This review concerns the UPF0147 protein HWN66_02145 from a Candidatus Helarchaeota archaeon, possibly one domain of a longer chain, and a 90-residue, three-helix minibinder built against it. Both the structures and the verdicts on binding here are computed; none comes from an experiment.

Target sequence: MSDNENKKKQVIYILNTISEDTSVPRNIRRAANEAIAAMEDEAIESLAIRASNGISILDEISQDPNCPLYARTKIWNAVSVLETIKD

Starting binder sequence: SEEEKEKVRERAKKVVKEALKDLGESEELIKEIKEIAEKVSEKQLKKMLKTIEKILEEEVPEVPEELKKALEEVIEILKERIKEKKARNQ

A model of the two together, with the target as the first chain:
Amino acid sequence: MSDNENKKKQVIYILNTISEDTSVPRNIRRAANEAIAAMEDEAIESLAIRASNGISILDEISQDPNCPLYARTKIWNAVSVLETIKD
Amino acid sequence: SEEEKEKVRERAKKVVKEALKDLGESEELIKEIKEIAEKVSEKQLKKMLKTIEKILEEEVPEVPEELKKALEEVIEILKERIKEKKARNQ
Repeated sequence: MSDNENKKKQVIYILNTISEDTSVPRNIRRAANEAIAAMEDEAIESLAIRASNGISILDEISQDPNCPLYARTKIWNAVSVLETIKD
Repeated sequence: SEEEKEKVRERAKKVVKEALKDLGESEELIKEIKEIAEKVSEKQLKKMLKTIEKILEEEVPEVPEELKKALEEVIEILKERIKEKKARNQ
């Protein structure tokens, strides 16, 4: 399994823990699912471009004052992995 | 009823506020933020810094002192890391 594919799986795992956490506000859970969809978008062959799209979504919700700090930390962790995805 | 719907909305707001209050106990969470700060780009460091400063600015007066001190420490670490990345970028 390629290094980028492992990173993609790691990010999706992190984001699923957010989307499945009912203690996280609904708009934030929805954005986590949108970021997962961005990573799985087969119309975009470049995983680096998918990662850039995911970062844009996650950056927005990490600034939401209703996002709990532990969820922001998961988001920041996911972004840290996404930033390392290169074509 | 409208009154019942308003009570549900106020209770939901309280639950979110209580979750923010509960953040004060996680030394593990602060350690994770520090580790992330070592890995991310300068652009992301600035976003994290802005977000954490906003948490302190927007928190009610009852922010646990331990969380406040921990977040202030994280702010200083983020600022130092940003300075280090600026120096390398020349």

The site is a helical surface on the target. W76 is its aromatic center, with L69, Y70, R72 and T73 on one side and N77, V79, S80 and E83 on the other. D59, from another part of the chain, adds a negative charge. The starting binder covers this surface mainly with its first two helices. L29, E32, I33 and I36 come from helix 1, V40 and S41 from the loop that follows, and Q44, K47, M48, T51, I52 and I55 from helix 2. Each variant below is compared with the running best, which at first is the starting binder.

## Positions 32 and 48

This variant carries two mutations, E to M at position 32 in helix 1 and M to K at position 48 in helix 2. In the running best, E32 rests against target T73 and M48 against target W76.

Computed against the running best, the pair comes out strongly negative for binding, so the running best stays. The model no longer settles on a reliable placement, which leaves no new contacts to read. A likely factor is K48, which puts a charge where an uncharged side chain had met the W76 ring.

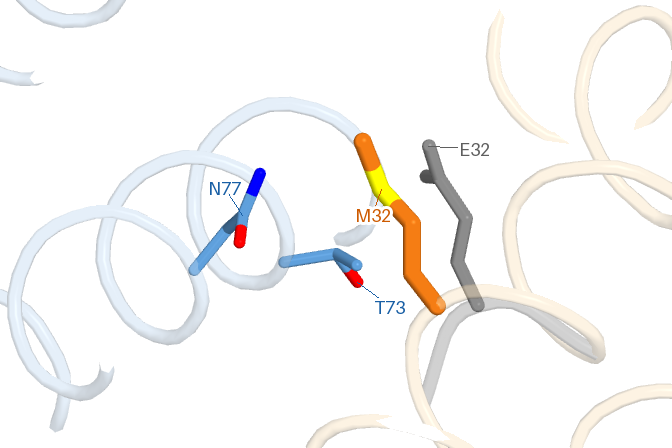
E to M at position 32, with the old side chain in gray, the new one in orange and target residues T73 and N77 in blue. Here and below, any dashes link polar atoms that lie close in one sampled model; the text counts only contacts that most of the models share.

## Positions 33 and 47

The mutations are I to D at position 33 in helix 1 and K to E at position 47 in helix 2. I33 covers target W76, while K47 touches target D59 and forms a salt bridge with it.

The sequence containing both is predicted to bind the target far more loosely, and it is set aside. The modeled pose is too uncertain to show replacement contacts. Charge offers a probable reason: E47 would face D59 with a like charge, and D33 swaps an oily side chain for a charged one.

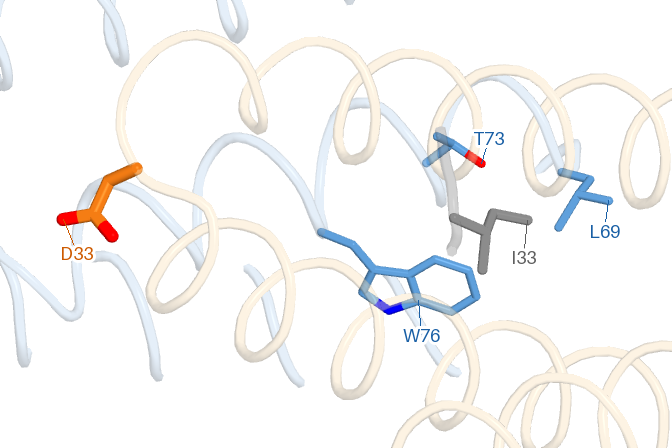
I to D at position 33, laid onto the earlier design's pose, near target residues L69, T73 and W76.

## Positions 47 and 52

Here K becomes D at position 47 and I becomes V at position 52, both in helix 2. K47 again starts with its salt bridge to target D59, and I52 lies against target W76.

The model says this pair greatly weakens the interface with the target, and the running best is kept. No dependable pose emerges. The charge reversal at position 47 is the likelier problem, since V52 is only slightly smaller than isoleucine and just as oily, but the pair does not separate the two.

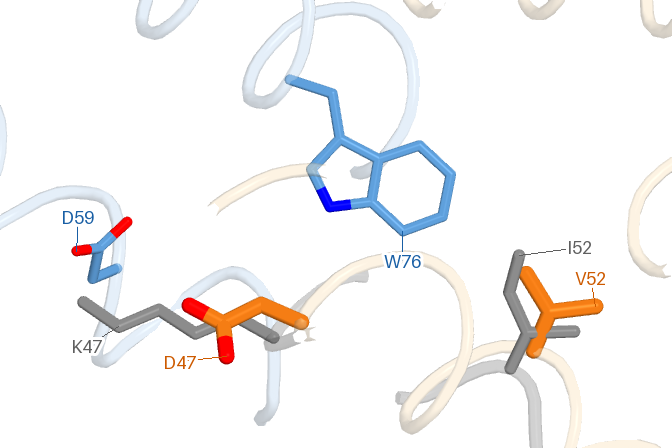
K to D at position 47 and I to V at position 52, near target residues D59 and W76.

## Positions 33 and 44

This variant combines I to V at position 33 with Q to G at position 44, near the start of helix 2. I33 covers target W76. Q44 hydrogen-bonds to target D59 and also touches V79 and E83.

When the two are modeled together, the complex with the target is predicted to be severely destabilized. The running best does not change, and the new placement is too unsure to interpret. Glycine has no side chain to replace glutamine's contacts, which probably matters, though V33 may contribute too.

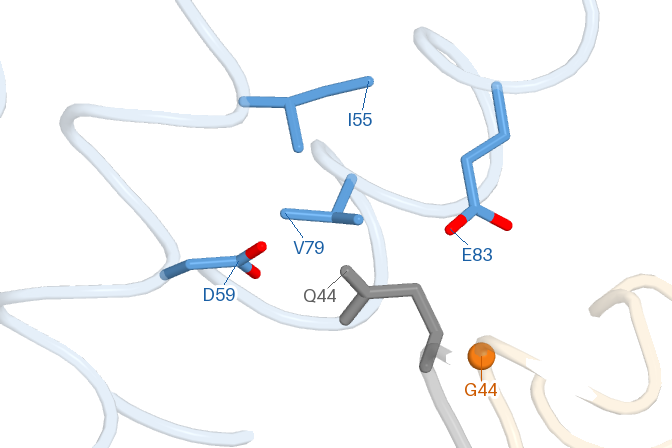
Q to G at position 44, near target residues I55, D59, V79 and E83.

## Positions 40 and 55

The mutations are V to I at position 40, in the loop between helices 1 and 2, and I to E at position 55 in helix 2. V40 touches target S80, and I55 lies against target R72.

Computed against the running best, the pair is positive for binding, by a plain margin. Both mutations are carried forward. I40 now reaches V79 as well as S80, and E55 forms a salt bridge with R72. Elsewhere, binder K21 meets Y70 and L71 meets L69, while Q44, K47 and T51 each give up a contact. A larger oily side chain and a matched charge may both help, but their shares are unknown.

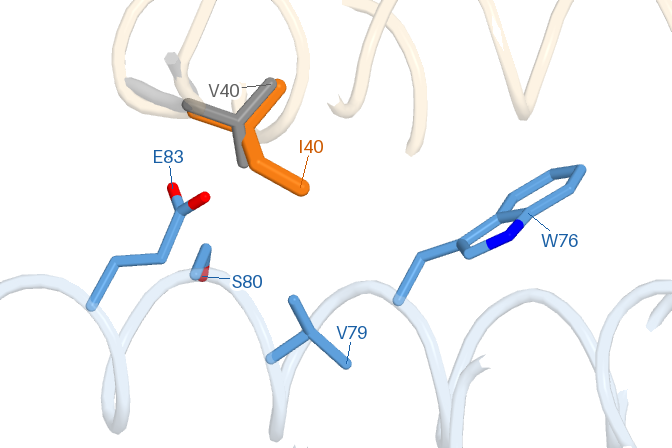
V to I at position 40, near target residues W76, V79, S80 and E83.

## Positions 48 and 58

Both mutations are in helix 2: M to Y at position 48 and E to S at position 58. M48 lies against target W76, and E58 makes only marginal contact with target P65.

The sequence containing them is predicted to bind the target much more loosely, so the running best stands. Its pose cannot be trusted in detail. The inference is that a bulky, rigid ring at position 48 suits the space beside W76 less well than flexible methionine. The change at position 58 starts from a weaker contact, but its effect is not isolated.

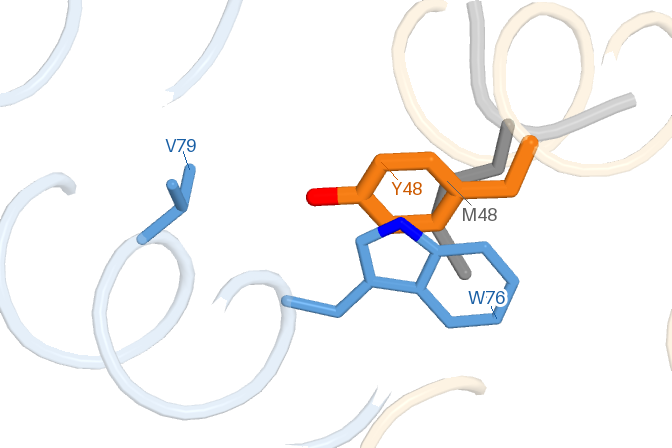
M to Y at position 48, near target residues W76 and V79.

## Positions 41 and 48

This time S becomes E at position 41 in the loop, and M becomes F at position 48. S41 hydrogen-bonds to target E83 through both its backbone and its side chain. M48 keeps its place against W76.

The model says the pair severely weakens the interface with the target, and neither mutation is kept. No reliable new contacts are available. E41 would set a negative charge beside the negative E83, a plausible cause of trouble, with the ring at position 48 as a second suspect.

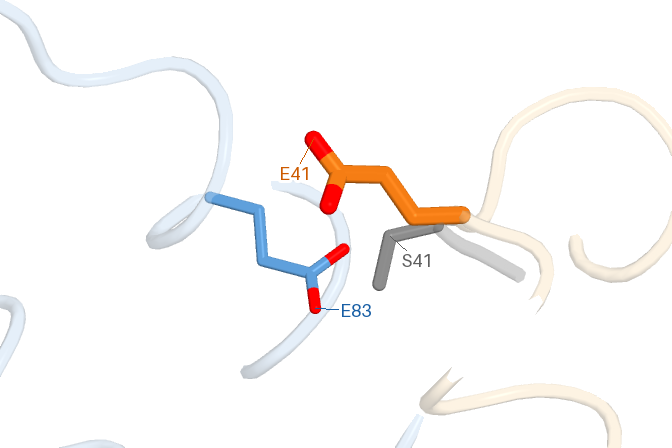
S to E at position 41, near target residue E83.

## Positions 47 and 67

The mutations are K to R at position 47 in helix 2 and L to I at position 67 in helix 3. K47 holds its salt bridge with target D59, whereas L67 has no steady contact with the target.

When this pair is modeled, the complex with the target is predicted to be destabilized, though not drastically, and the running best is retained. R47 keeps the salt bridge and lies more closely against D59, while I67 still touches nothing steadily. K21 loses Y70, and Q44 loses its hydrogen bond to D59. Those losses accompany the decline, but the contacts do not show why arginine's larger side chain would cause them.

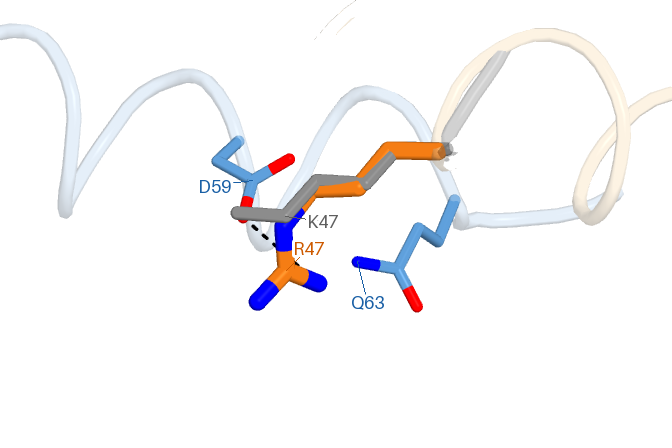
K to R at position 47, near target residues D59 and Q63.

## Positions 21 and 58

K becomes H at position 21 in helix 1, and E becomes Q at position 58 in helix 2. K21 lies against target Y70, and E58 has its marginal contact with target P65.

Computed against the running best, the result is flat for binding, and the existing design is kept. H21 still meets Y70, while Q58 has no steady contact. One reading is that histidine, itself aromatic, can stand in for lysine beside a tyrosine ring.

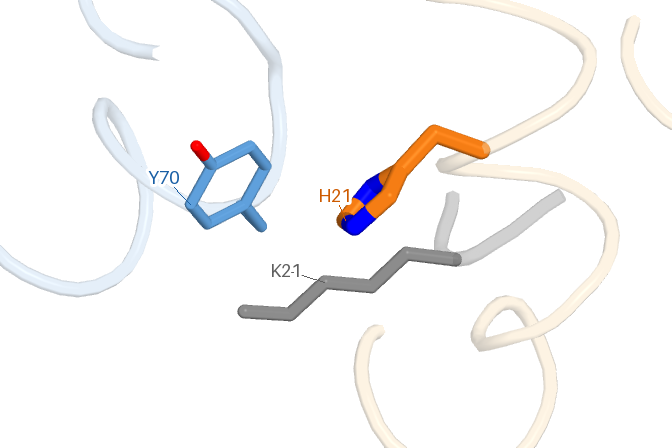
K to H at position 21, near target residue Y70.

## Positions 18 and 55

The mutations are E to P at position 18 in helix 1 and E to F at position 55 in helix 2. E18 makes slight contact with target S23 and P68, and E55 forms the salt bridge with target R72.

The sequence containing both is predicted to bind the target with about the same tightness, so the running best is unchanged. P18 sits more firmly against P68. F55 has no steady contact and gives up the salt bridge, while T51 picks up W76. The gains may offset the loss, which suggests that the E55 charge pair is useful but not indispensable.

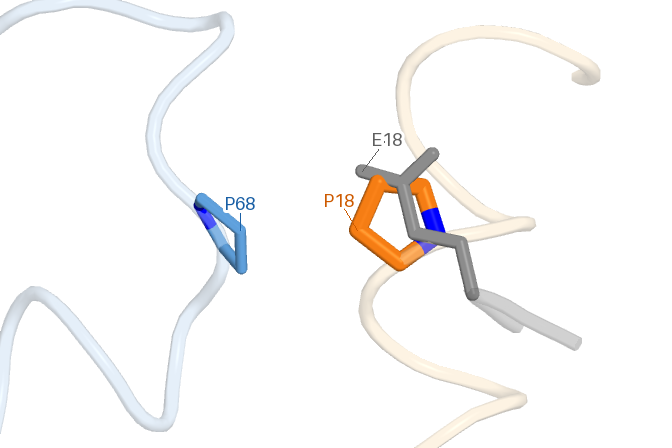
E to P at position 18, with the old binder laid onto the new pose, near target residue P68.

## Positions 36 and 52

This variant has I to V at position 36 in helix 1 and I to E at position 52 in helix 2. I36 touches target T73, W76 and N77, and I52 lies against W76.

The model says the pair weakens the interface with the target, and it is not carried forward. V36 keeps W76 and N77 but loses T73, in line with its smaller size. E52 stays against W76 and gains a salt bridge with R72, and T51 also meets W76. Q44, however, loses its hydrogen bond to D59. An added charge pair evidently does not guarantee a better prediction.

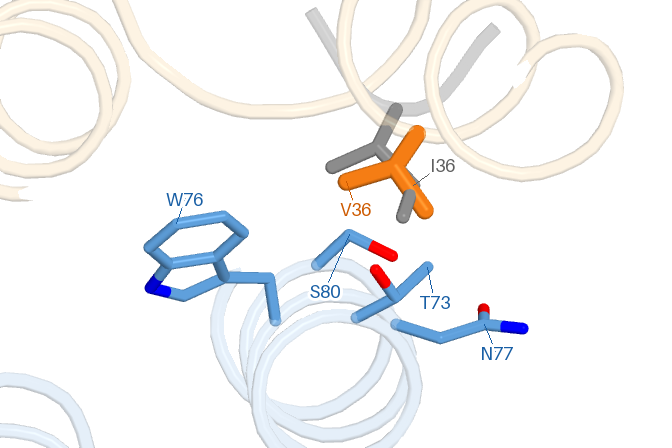
I to V at position 36, near target residues T73, W76, N77 and S80.

## Positions 18 and 36

Both mutations are in helix 1: E to L at position 18 and I to W at position 36. E18 has only slight contact with target S23 and P68, while I36 touches T73, W76 and N77.

When they are modeled together, the complex with the target is predicted to be strongly destabilized. The running best remains, and no firm pose shows where the new side chains go. Tryptophan is much larger than isoleucine, so crowding at position 36 is a reasonable suspicion.

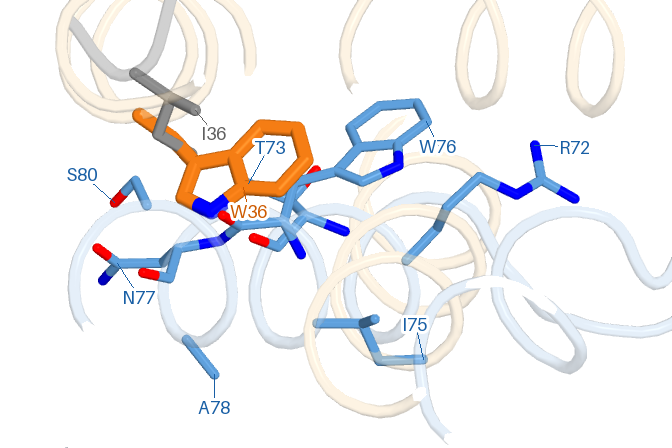
I to W at position 36, laid onto the earlier design's pose, near target residues R72, T73, I75, W76, N77, A78 and S80.

## Positions 14 and 40

K becomes Y at position 14 in helix 1, and I becomes Y at position 40 in the loop. K14 has no steady contact with the target here, while I40 touches target V79 and S80.

Computed against the running best, the outcome is strongly negative for binding, and I40 is retained. The new placement is unreliable. Tyrosine is bulkier and more polar than isoleucine, which may suit the V79 and S80 patch poorly, though Y14 cannot be ruled out as a cause.

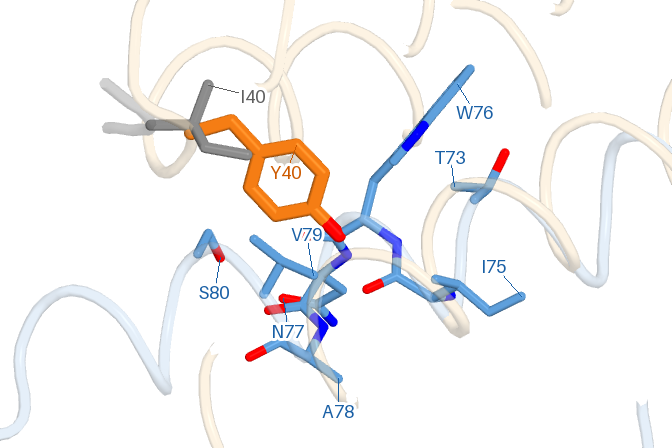
I to Y at position 40, laid onto the earlier design's pose, near target residues T73, I75, W76, N77, A78, V79 and S80.

## Positions 29 and 71

The mutations are L to R at position 29 in helix 1 and L to M at position 71 in helix 3. L29 touches target L69, Y70 and T73, and L71 also meets L69.

The sequence containing both is predicted to bind the target far more loosely, and it goes no further. R29 keeps L69 and Y70 but loses T73, and M71 has no steady contact. K21 gains a hydrogen bond to Y70, evidently too little to compensate. A charged side chain beside L69 is a likely liability.

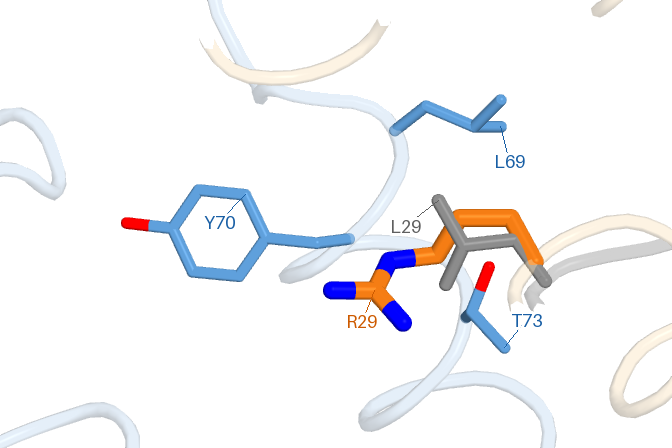
L to R at position 29, near target residues L69, Y70 and T73.

## Positions 32 and 55

E becomes K at position 32 in helix 1, and E becomes V at position 55 in helix 2. In the running best, E32 only grazes target T73, while E55 holds its salt bridge with target R72.

The model says this pair weakens the interface with the target, and both glutamates stay. K32 makes fuller contact with T73, but V55 merely brushes R72. T51 gains W76, and K21 loses Y70. Valine cannot pair with a positive charge, which may account for part of the decline.

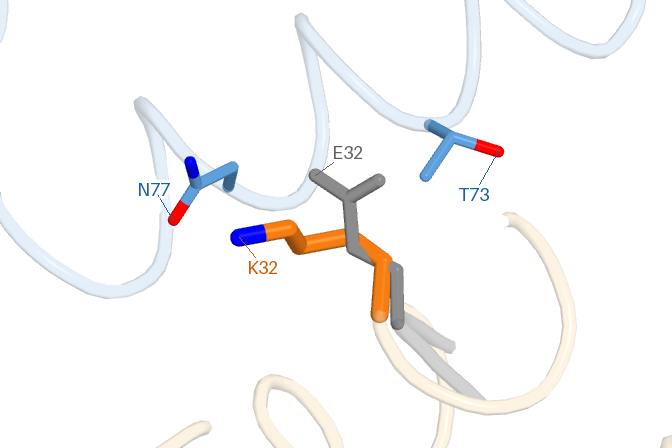
E to K at position 32, near target residues T73 and N77.

## Positions 18 and 41

This variant joins E to V at position 18 in helix 1 with S to D at position 41 in the loop. E18 has slight contact with target S23 and P68, and S41 makes its backbone and side-chain hydrogen bonds to target E83.

When the pair is modeled, the complex with the target is predicted to be severely destabilized, and the running best is untouched. The uncertain pose gives no replacement contacts. D41 would bring a negative charge close to E83, so repulsion is a fair inference.

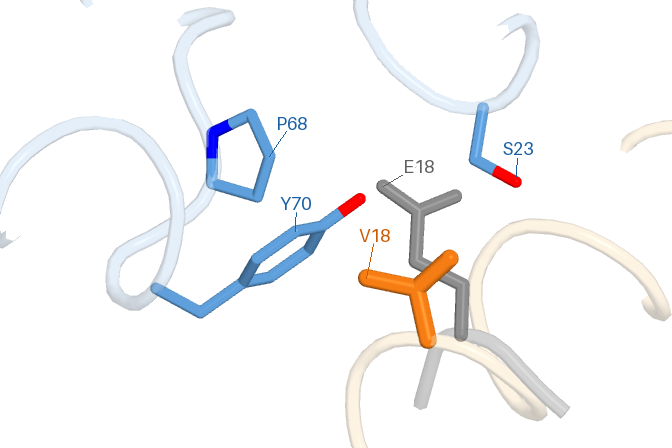
E to V at position 18, laid onto the earlier design's pose, near target residues S23, P68 and Y70.

## Positions 7 and 52

K becomes Q at position 7 in helix 1, and I becomes T at position 52 in helix 2. K7 has no steady contact with the target, and I52 lies against target W76.

Computed against the running best, the pair is plainly positive for binding, and both mutations are carried forward. Q7 still touches nothing steadily, T52 only skims W76, and I40 loses V79. The listed contacts shrink, so they do not explain the improvement.

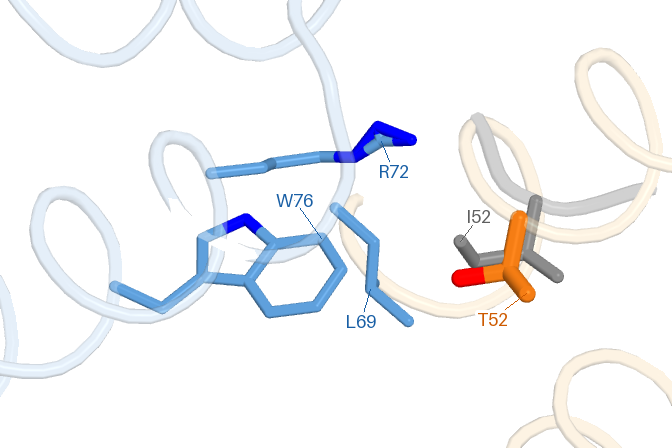
I to T at position 52, near target residues L69, R72 and W76.

## Positions 32 and 58

The mutations are E to P at position 32 in helix 1 and E to R at position 58 in helix 2. E32 lies against target T73, and E58 has marginal contact with target P65.

The sequence containing both is predicted to bind the target much more loosely, and the running best holds. R58 does gain ground, touching P65 and hydrogen-bonding to its backbone, and I40 regains V79. P32, though, only grazes T73, and K14, K21 and D22 lose contacts with P25, D21 and P68. Proline tends to disrupt helices, a probable reason for the broader loss.

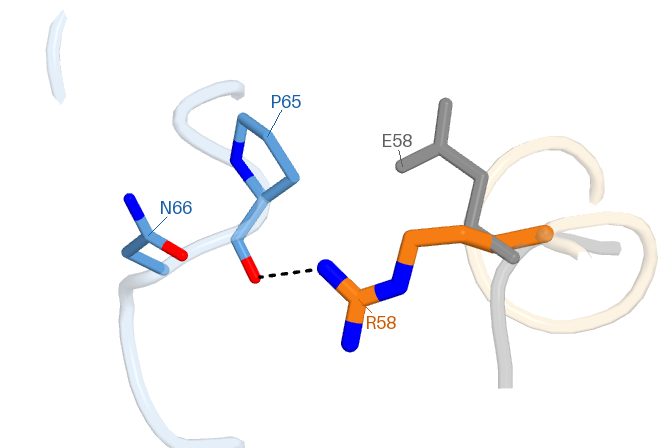
E to R at position 58, near target residues P65 and N66.

## Positions 32 and 51

Here E becomes N at position 32 in helix 1, and T becomes M at position 51 in helix 2. E32 lies against target T73, and T51 touches target R72 and W76.

The model says this pair greatly weakens the interface with the target, and neither mutation is kept. N32 only skims T73. M51 keeps R72 and reaches Q63 but loses W76. K47 gains contact with D59, while D22 loses P68 and its hydrogen bond to the L69 backbone, and L29 loses Y70. Methionine's greater size may displace the neat fit of threonine.

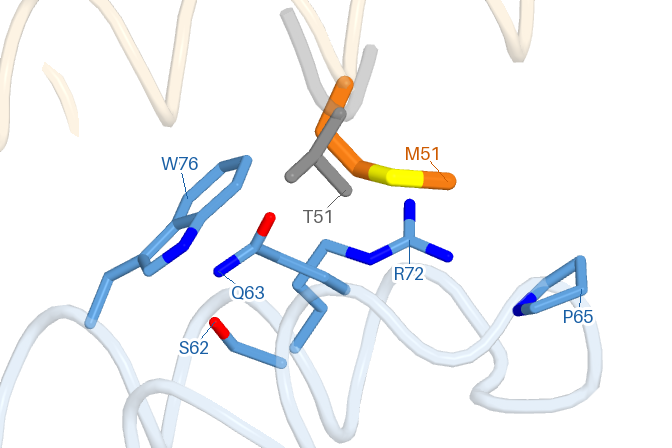
T to M at position 51, near target residues S62, Q63, P65, R72 and W76.

## The overall best

The best design is the one that carries Q7, I40, T52 and E55. Its interface is modeled with confidence, and it is predicted to bind better than the starting binder.

Final binder sequence: SEEEKEQVRERAKKVVKEALKDLGESEELIKEIKEIAEKISEKQLKKMLKTTEKELEEEVPEVPEELKKALEEVIEILKERIKEKKARNQ

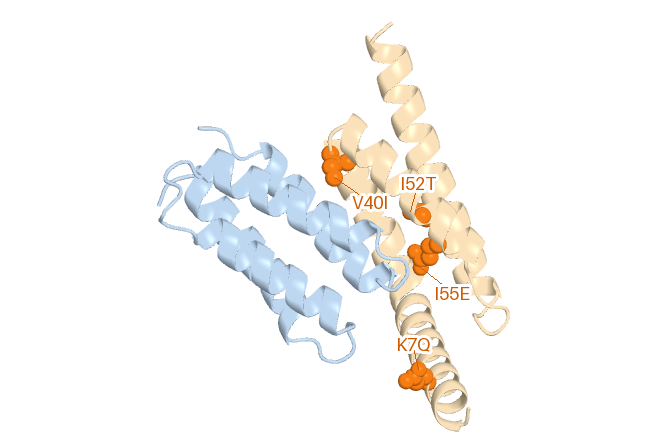
The whole final complex, with the target in pale blue, the binder in pale orange and the side chains that differ from the start as orange spheres.

## What this target wants from a binder

Every variant here joins two mutations, so these lessons describe what the predictions favor, not the proven effect of any single residue.

Around W76, the predictions favor uncharged side chains of moderate size. I33, I36, M48 and T51 fill this role in the final design. At position 48, lysine, tyrosine and phenylalanine all appear in much weaker variants. At position 36, valine accompanies a plain loss and tryptophan a large one. Position 52 is different: threonine belongs to a favorable pair, so a large oily residue is not required there. L29 serves the neighboring L69, Y70 and T73, and arginine in its place comes with a large loss.

Charge needs to match the target locally. K47 faces D59, and both acidic replacements accompany severe losses. Even arginine, which keeps the salt bridge, sits in a weaker variant. S41 meets E83 through hydrogen bonds, and the predictions speak against adding an acid there. E55 pairs with R72, but its exchange for phenylalanine in a neutral variant shows that this bridge is not essential.

At the loop, I40 suits V79 and S80 better than tyrosine appears to. Q44 is worth keeping for D59 and V79. E32 is also best left alone, since methionine, lysine, proline and asparagine all occur in weaker variants, although their partners may share the blame.

The edges look more forgiving. Histidine at position 21 and proline at position 18 both appear in neutral variants, though leucine and valine at position 18 come with large losses. The broad caution is to avoid oversized side chains, mismatched charges and helix-breaking residues at the center, and not to judge a mutation by its added contacts alone.